Student: The target is the bacterial UPF0235 protein EDR02_08970. Its site combines a partly hydrophobic helix, polar strand backbone and scattered charges. How can a nanobody satisfy all three?

Target: MRAILSDHPDGAVIEILCQPGAVRNELVGVHSDALKIRLSAPPERGRANRMLCGYVAEVLGVSRGDVRVQSGTRSRRKRLLVVAKSAKDVLVKVADALHRQA

Starting nanobody: QVQLVETGGGSVQAGDSLTLSCAASERISSFLVIGWYRQVPGKEREPVAALRISDGATNYADSVEGRFTISRDNAKNTMYLRMSSLKPEDTAVYYCAALARLRGYGLKQYWGQGTQVTVSS

Predicted complex (target, then binder):
């Protein structure tokens, strides 16, 4: 079972569980060892992936270009690379984001 | 594994107060964030209140701001939701939640079983 966050030579990797086709973008919580996110994009892969990266960047407070799909481009469970941040840094940002959602 | 057990739910009249409790099997101080969610049948579970353990900062949903208070008692390993000026719209199943850091950079969110709160007009 993969950890929700791991270090990577270029930054940190976060596990995402994506639910496209929602009414609005929404940070749901931590489910199944992944950060669960609802997206308002249609299930078309390219649009959903671009919207996902943008939303995750917004949630984490990092630049849009610093979040990239590393794997799972055609899957609801995806791995995103957050460039130039450690897994520890991203963990703090995730916890802050979950605190803010209330 | 962390276990969370809610108590204190029930039926009350509009305008009443009610305090929910959530006992944790781990120290409250070991979590990153604690909180309360609620779910009305047919709708998604929604956040109600959250407390960041590191500095005690709180956040509330707009619909409950000024009426609900999240708190904790570290000695009792218990978190609370004090609900005042209750409205029929607050009727829901209430869940406590705790965000824990696992070894390395893992995160896990634990949930209680839920407790029903019913507010009659």
């Amino acid at each position: 079972m993969r950890a929700i966050l791991s270090d990577h030579p270029d930054g940190a990797v976060i596990e995402i569980l994506c639910q496209p086709g929602a009414v609005r973008n929404e940070l749901v919580g931590v489910h199944s060892d992944a950060l669960k996110i609802r997206l308002s994009a249609p299930p078309e892969r390219g649009r959903a992936n671009r919207m996902l990266c943008g939303y995750v960047a917004e949630v984490l407070g990092v630049s849009r270009g610093d979040v990239r799909v590393q794997s799972g481009t055609r899957s609801r469970r995806k791995r995103l690379l957050v460039v130039a941040k450690s897994a520890k840094d991203v963990l703090v940002k995730v916890a802050d984001a979950l605190h803010r959602q209330a | 594994q962390v276990q969370l057990v809610e108590t204190g739910g029930g039926s009350v009249q509009a305008g009443d107060s009610l305090t929910l409790s959530c006992a944790a099997s781990e120290r409250i101080s070991s979590f990153l964030v604690i909180g309360w969610y609620r779910q009305v049948p047919g709708k998604e579970r929604e956040p109600v209140a959250a407390l960041r353990i590191s500095d005690g900062a709180t956040n509330y949903a707009d619909s409950v701001e000024g009426r609900f208070t999240i708190s904790r008692d570290n000695a009792k390993n218990t978190m609370y939701l004090r609900m005042s000026s209750l409205k029929p719209e607050d009727t829901a199943v209430y869940y406590c939640a705790a965000l824990a850091r696992l070894r390395g950079y893992g995160l896990k969110q634990y949930w209680g079983q839920g407790t029903q709160v019913t507010v009659s007009s």

Tutor: We can compare mutants with the baseline, the best design so far. All structures and binding changes here come from computer prediction, not laboratory measurement. Numbering is sequential along each chain. Mutated residues are always the nanobody's, and the partners they touch are the target's.

Student: Take p.Asn59Gly/p.Tyr105Arg. Asn59 in CDR2 hydrogen-bonds to His99 and touches Ala102; Tyr105 in CDR3 rests on Leu5, Ala87 and Lys88.

Tutor: Predicted binding is sharply reduced, and no reliable complex emerges. Glycine cannot make side-chain hydrogen bonds, and arginine may repel target Lys88; either could be responsible.

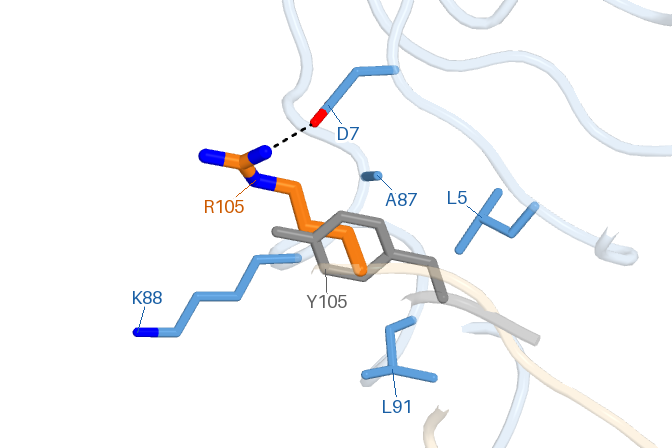
Position 105 in p.Tyr105Arg, with the old side chain gray, the new one orange, and target residues including Leu5, Ala87 and Lys88 blue. These views use one predicted model apiece and draw its polar contacts as dashes; the text goes by what most predictions agree on, which may be fewer bonds.

Student: What about p.Leu99Gln/p.Gln109Ile in CDR3? Leu99 contacts Ala95 and Leu98, while Gln109 hydrogen-bonds to Val30's backbone.

Tutor: Predicted binding is greatly reduced, leaving the pose uncertain. A polar amide probably suits that hydrophobic helix patch poorly, though isoleucine also forfeits a hydrogen bond.

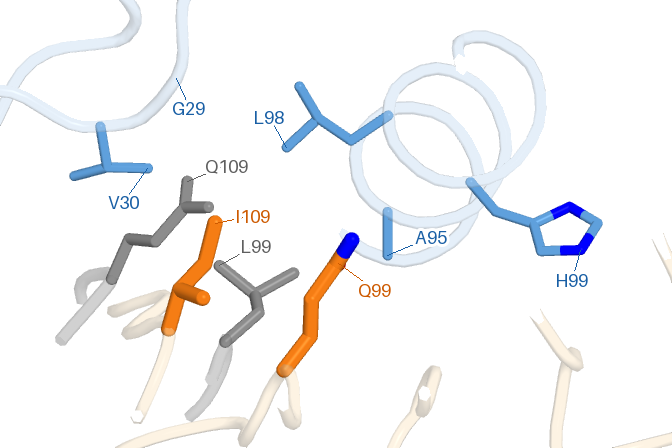
The p.Leu99Gln/p.Gln109Ile sites beside target Val30, Ala95 and Leu98.

Student: And p.Val33Leu/p.Asn59Leu? Val33 in CDR1 and Asn59 both meet His99.

Tutor: Predicted binding is much reduced, with no dependable placement. Leucine lacks asparagine's hydrogen-bonding groups, and extra bulk at 33 may crowd the histidine.

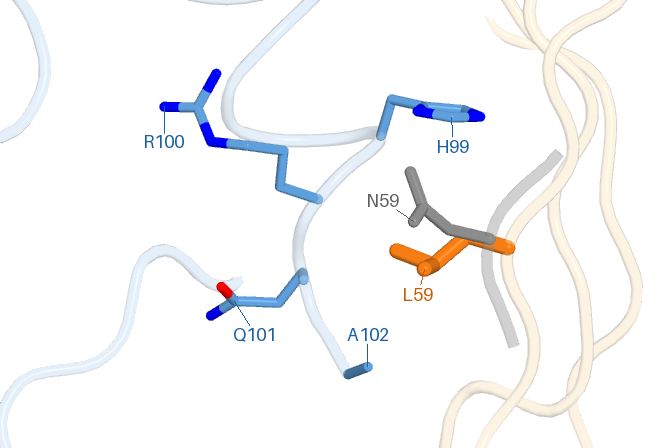
The p.Asn59Leu site near target His99 and Ala102.

Student: In p.Tyr105Ile/p.Gly106Asp, Tyr105 leaves Leu5, Ala87 and Lys88; Gly106 only grazes Ile4 and Leu91.

Tutor: Predicted binding is improved, making this the baseline. Ile105 keeps tyrosine's partners and adds Ser6, Asp7 and Leu91, while Asp106 touches Ala3. Nanobody Leu107 gains a backbone hydrogen bond with target Ile4, suggesting the loop sits better along that strand.

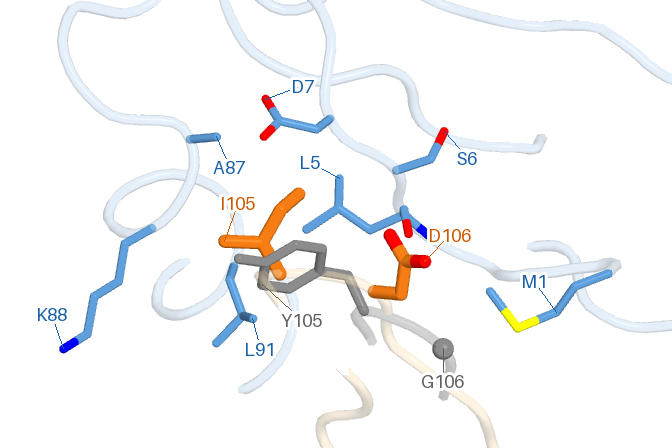
The p.Tyr105Ile/p.Gly106Asp sites among target Leu5, Ser6, Asp7 and Leu91.

Student: Then p.Leu51Tyr/p.Ile105Phe? Leu51 in CDR2 hardly reaches His99; Ile105 spans strand and helix.

Tutor: Here predicted binding is reduced. Tyr51 stays peripheral, Phe105 retains only Lys88, and nanobody Leu107 loses its bond to Ile4. The loop may have shifted.

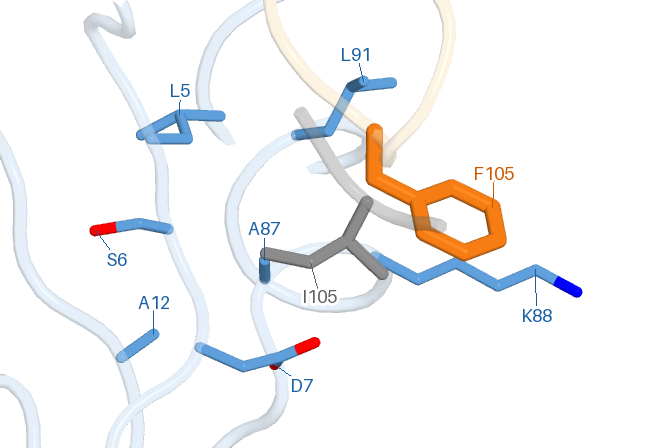
The p.Ile105Phe site near target Leu5, Ala87 and Lys88.

Student: How about p.Leu102Ile/p.Ile105Leu? CDR3's Leu102 touches Met1, and Ile105 has those same broad contacts.

Tutor: Swapping these isomers reduces predicted binding. Ile102 has no stable partner, Leu105 keeps only Ala87 and Lys88, and the backbone bond to Ile4 disappears. Side-chain branching may affect how this loop lies.

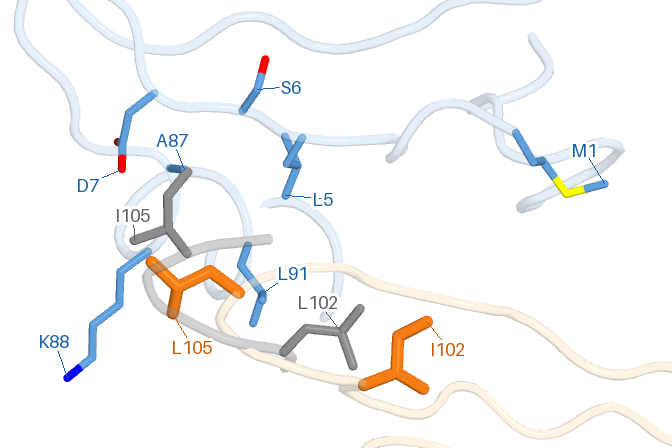
The p.Leu102Ile/p.Ile105Leu sites with target Met1, Ala87 and Lys88.

Student: Consider p.Ala57Pro/p.Lys108Asn. Ala57 in CDR2 hydrogen-bonds through its backbone to His99; Lys108 in CDR3 forms a salt bridge with Asp33.

Tutor: Predicted binding is strongly reduced. Pro57 preserves its bond, but Asn108 merely touches Met1, and nanobody Leu107 again loses its bond to Ile4. Losing the salt bridge may contribute, as may proline's rigidity.

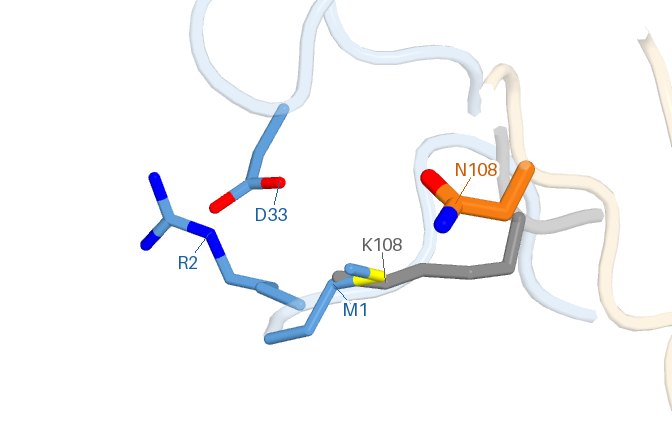
The p.Lys108Asn site near target Met1 and Asp33.

Student: What of p.Arg101Asp/p.Gln109Phe? CDR3's Arg101 lies on Leu91, near the like-charged Lys88, and Gln109 now rests against Val30.

Tutor: Predicted binding is heavily reduced, without a trustworthy pose. Aspartate could complement target Lys88 but offers Leu91 little hydrophobic surface, and phenylalanine may be too bulky.

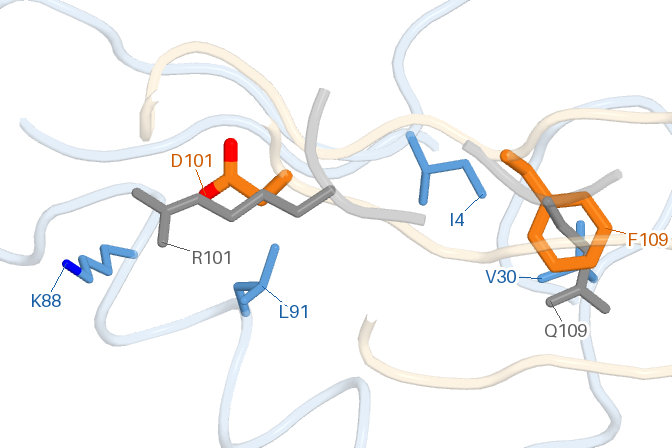
The p.Arg101Asp/p.Gln109Phe sites with target Val30, Lys88 and Leu91.

Student: And p.Leu32Val/p.Thr58Ile? Leu32 in CDR1 brushes Leu91 and Ala95; Thr58 in CDR2 brushes His99.

Tutor: Predicted binding is essentially unchanged, so the baseline stays. Val32 skims Ala95 and Ile58 skims His99, so probably little is at stake.

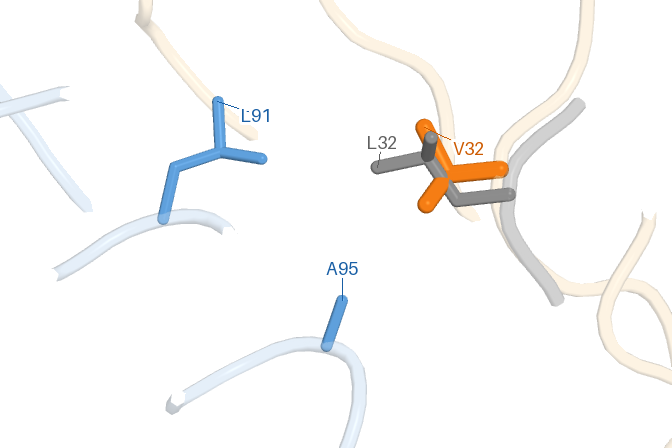
The p.Leu32Val site beside target Leu91 and Ala95.

Student: Take p.Leu102Lys/p.Leu107Arg. Leu102 touches Met1. Leu107 pairs its backbone with Ile4 and Leu5, and nestles against Leu5, Leu91 and Val94.

Tutor: Predicted binding is drastically reduced, and the pose is unresolved. Burying arginine's charge in that hydrophobic pocket is a likely cause, though Lys102 may contribute.

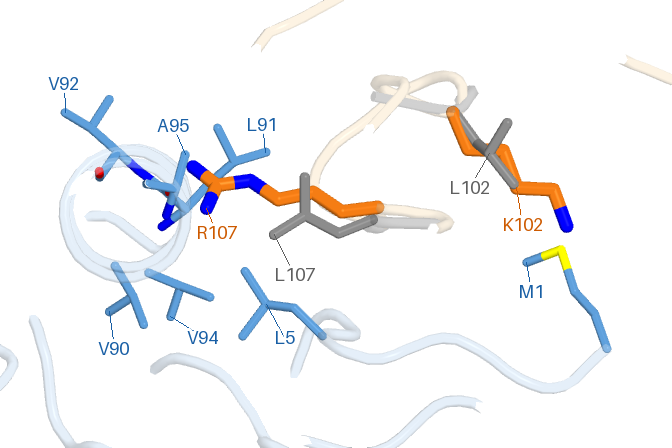
The p.Leu102Lys/p.Leu107Arg mutant laid onto the baseline pose, with target Met1, Leu5, Leu91 and Val94.

Student: What happens with p.Ala50Leu/p.Gln109Met? Ala50 in CDR2 contacts His99, and Gln109 contacts Val30.

Tutor: This pair improves predicted binding and becomes the baseline. Leu50 reaches both His99 and Ala102, Met109 keeps Val30, and nanobody Leu32 and Val33 settle against target Ala95. Better hydrophobic packing is plausible, though neither mutation earns sole credit.

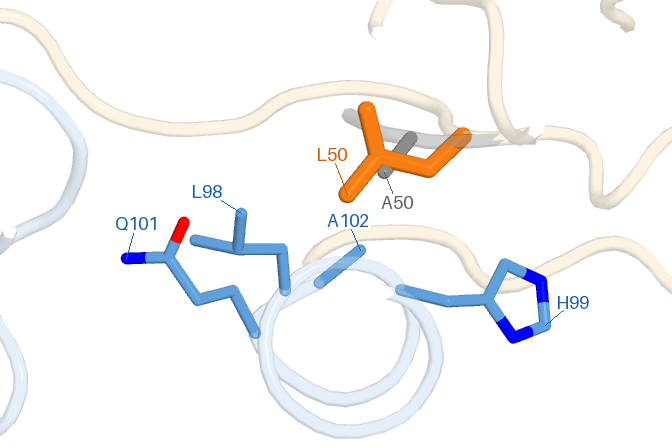
The p.Ala50Leu site near target His99 and Ala102.

Student: And p.Val33Thr/p.Leu99Glu? Val33 touches Ala95 and His99; Leu99 touches Ala95 and Leu98.

Tutor: Predicted binding is far reduced, with no credible pose. Like glutamine earlier, glutamate at 99 probably mismatches the hydrophobic helix face, and threonine adds further polarity.

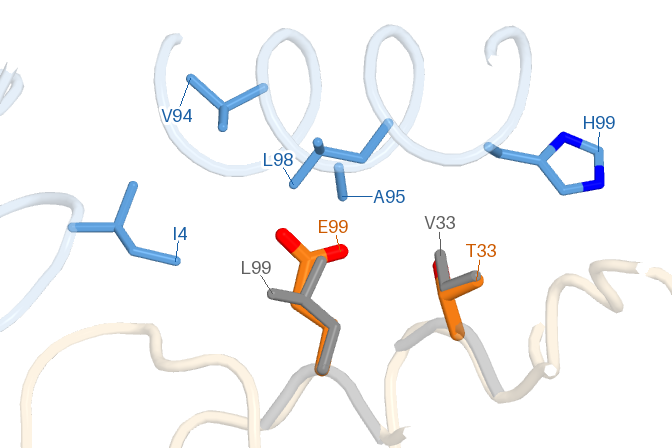
The p.Val33Thr/p.Leu99Glu mutant overlaid on the baseline pose, with target Ala95, Leu98 and His99.

Student: How does p.Leu50Met/p.Arg101Asn fare? Leu50 covers His99 and Ala102; Arg101 still lies on Leu91 near Lys88.

Tutor: Predicted binding stays about level, and the baseline stands. Met50 keeps both partners, and Asn101 keeps Leu91 without the charge repulsion. Arginine therefore seems dispensable there.

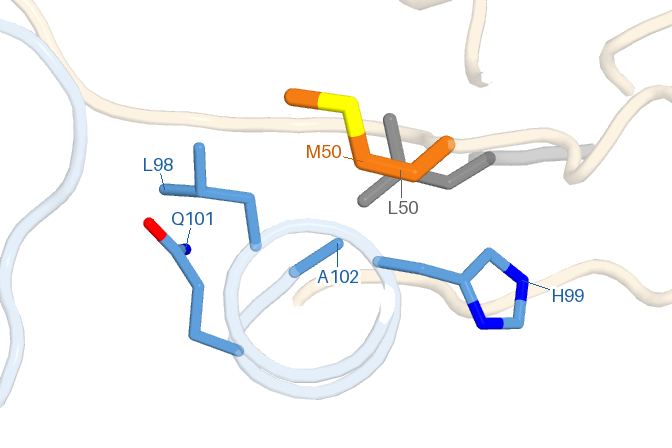
The p.Leu50Met site beside target His99 and Ala102.

Student: Consider p.Leu51Glu/p.Ile105Asn. Leu51 grazes His99, while Ile105 contacts Leu5, Ser6, Asp7, Ala87 and Leu91.

Tutor: Predicted binding is improved, and both mutations enter the baseline. Glu51 remains marginal and Asn105 touches only Ala87, so their own contacts don't explain it. Nanobody Asp106 gains target Ser6 and Lys108 hydrogen-bonds to target Arg2's backbone, perhaps seating the loop better.

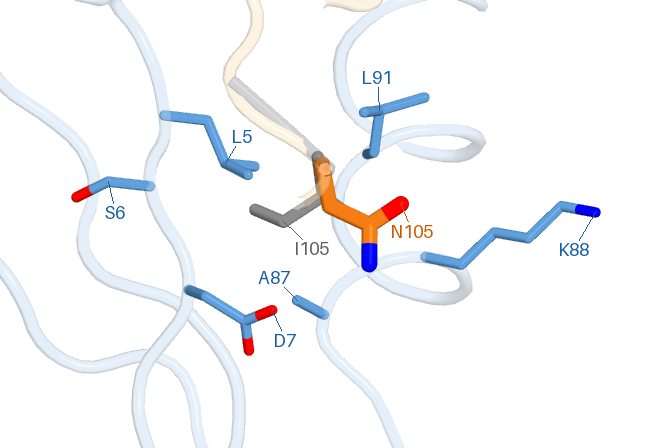
The p.Ile105Asn site among target Leu5, Asp7 and Ala87.

Student: What about p.Leu50Met/p.Thr58His? Leu50 meets His99 and Ala102; Thr58 scarcely reaches His99.

Tutor: This combination reduces predicted binding. Both positions keep their contacts, but nanobody Asn59 loses Ala102, and Asp106 approaches the like-charged target Asp7. Met50 appeared tolerable earlier, so His58 is a suspect, though the backgrounds differ.

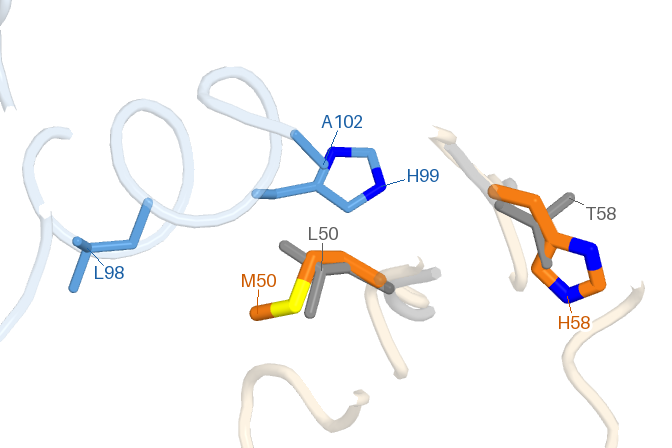
The p.Leu50Met/p.Thr58His sites near target His99 and Ala102.

Student: And p.Arg101Leu/p.Asn105Lys? Arg101 rests on Leu91, Asn105 on Ala87.

Tutor: Predicted binding is substantially reduced. Leu101 keeps Leu91 and Lys105 forms a salt bridge with Asp7, but nanobody Lys108 loses its bond to Arg2. Both mutants with a positive charge at 105 fare badly, possibly because target Lys88 is nearby, though each carries another mutation.

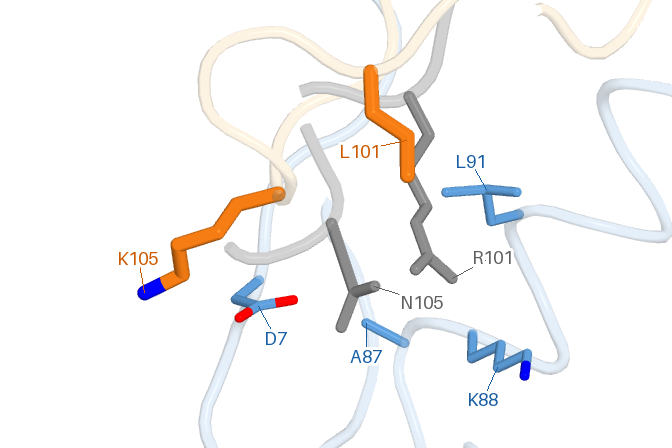
The p.Arg101Leu/p.Asn105Lys sites with target Asp7, Lys88 and Leu91.

Student: Take p.Asn105Phe/p.Lys108Phe. Asn105 touches Ala87; Lys108 bonds to Arg2's backbone and pairs with Asp33.

Tutor: Predicted binding is roughly unchanged, so neither is kept. Phe105 contacts Ala87 and Lys88, and Phe108 lies across Met1, Arg2 and Ala3. New packing may offset the lost polar bonds.

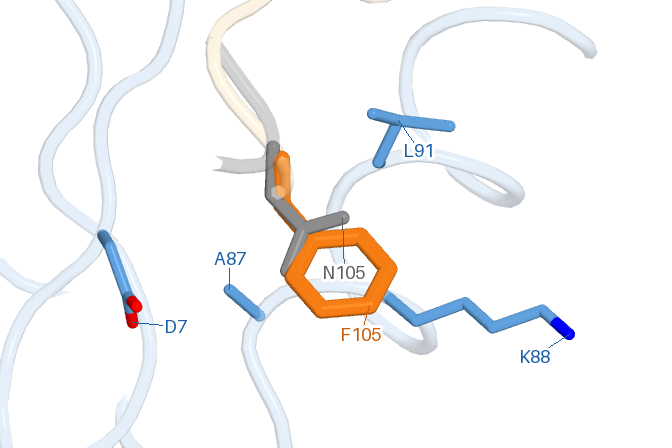
The p.Asn105Phe site beside target Ala87 and Lys88.

Student: Which design is best overall?

Tutor: The one carrying p.Ala50Leu/p.Leu51Glu/p.Tyr105Asn/p.Gly106Asp/p.Gln109Met. Its predicted binding is greatly improved over the start, with a confidently modelled interface.

Final nanobody: QVQLVETGGGSVQAGDSLTLSCAASERISSFLVIGWYRQVPGKEREPVALERISDGATNYADSVEGRFTISRDNAKNTMYLRMSSLKPEDTAVYYCAALARLRGNDLKMYWGQGTQVTVSS

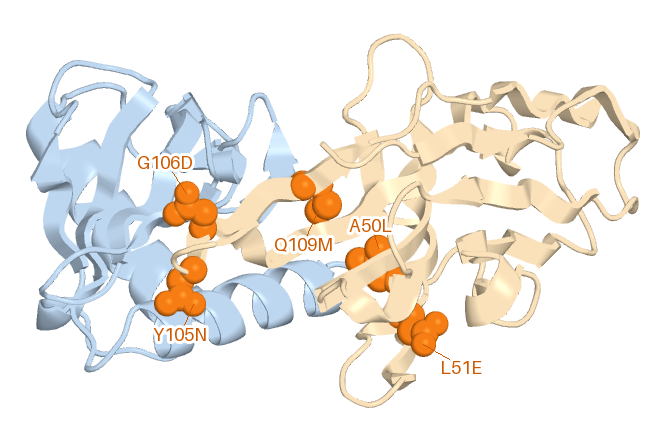
The whole final complex, with the target pale blue, the nanobody pale orange and side chains that differ from the start as orange spheres.

Student: What does this target want from a binder?

Tutor: The predictions favor hydrophobic side chains along its helix: nanobody Leu107 on target Leu91 and Val94, Leu99 on Ala95 and Leu98, Val33 on Ala95 and His99, and Leu50 on His99 and Ala102. They also favor polar anchors, with nanobody Asn59 hydrogen-bonding to His99, Arg52 pairing with Asp96, and framework Glu44 with Lys36 and Arg38.

CDR3 should follow the target's first strand, with Leu107's backbone bonded to Ile4 and Leu5. Asparagine at 105, aspartate at 106 and methionine at 109 suit that arrangement, and 108 seems to need either lysine's polar bonds or broad aromatic packing.

Because mutations come in pairs, the warnings are inferences: avoid polar side chains at 99, positive charge at 105 or 107, and losing the hydrogen bonds at 59.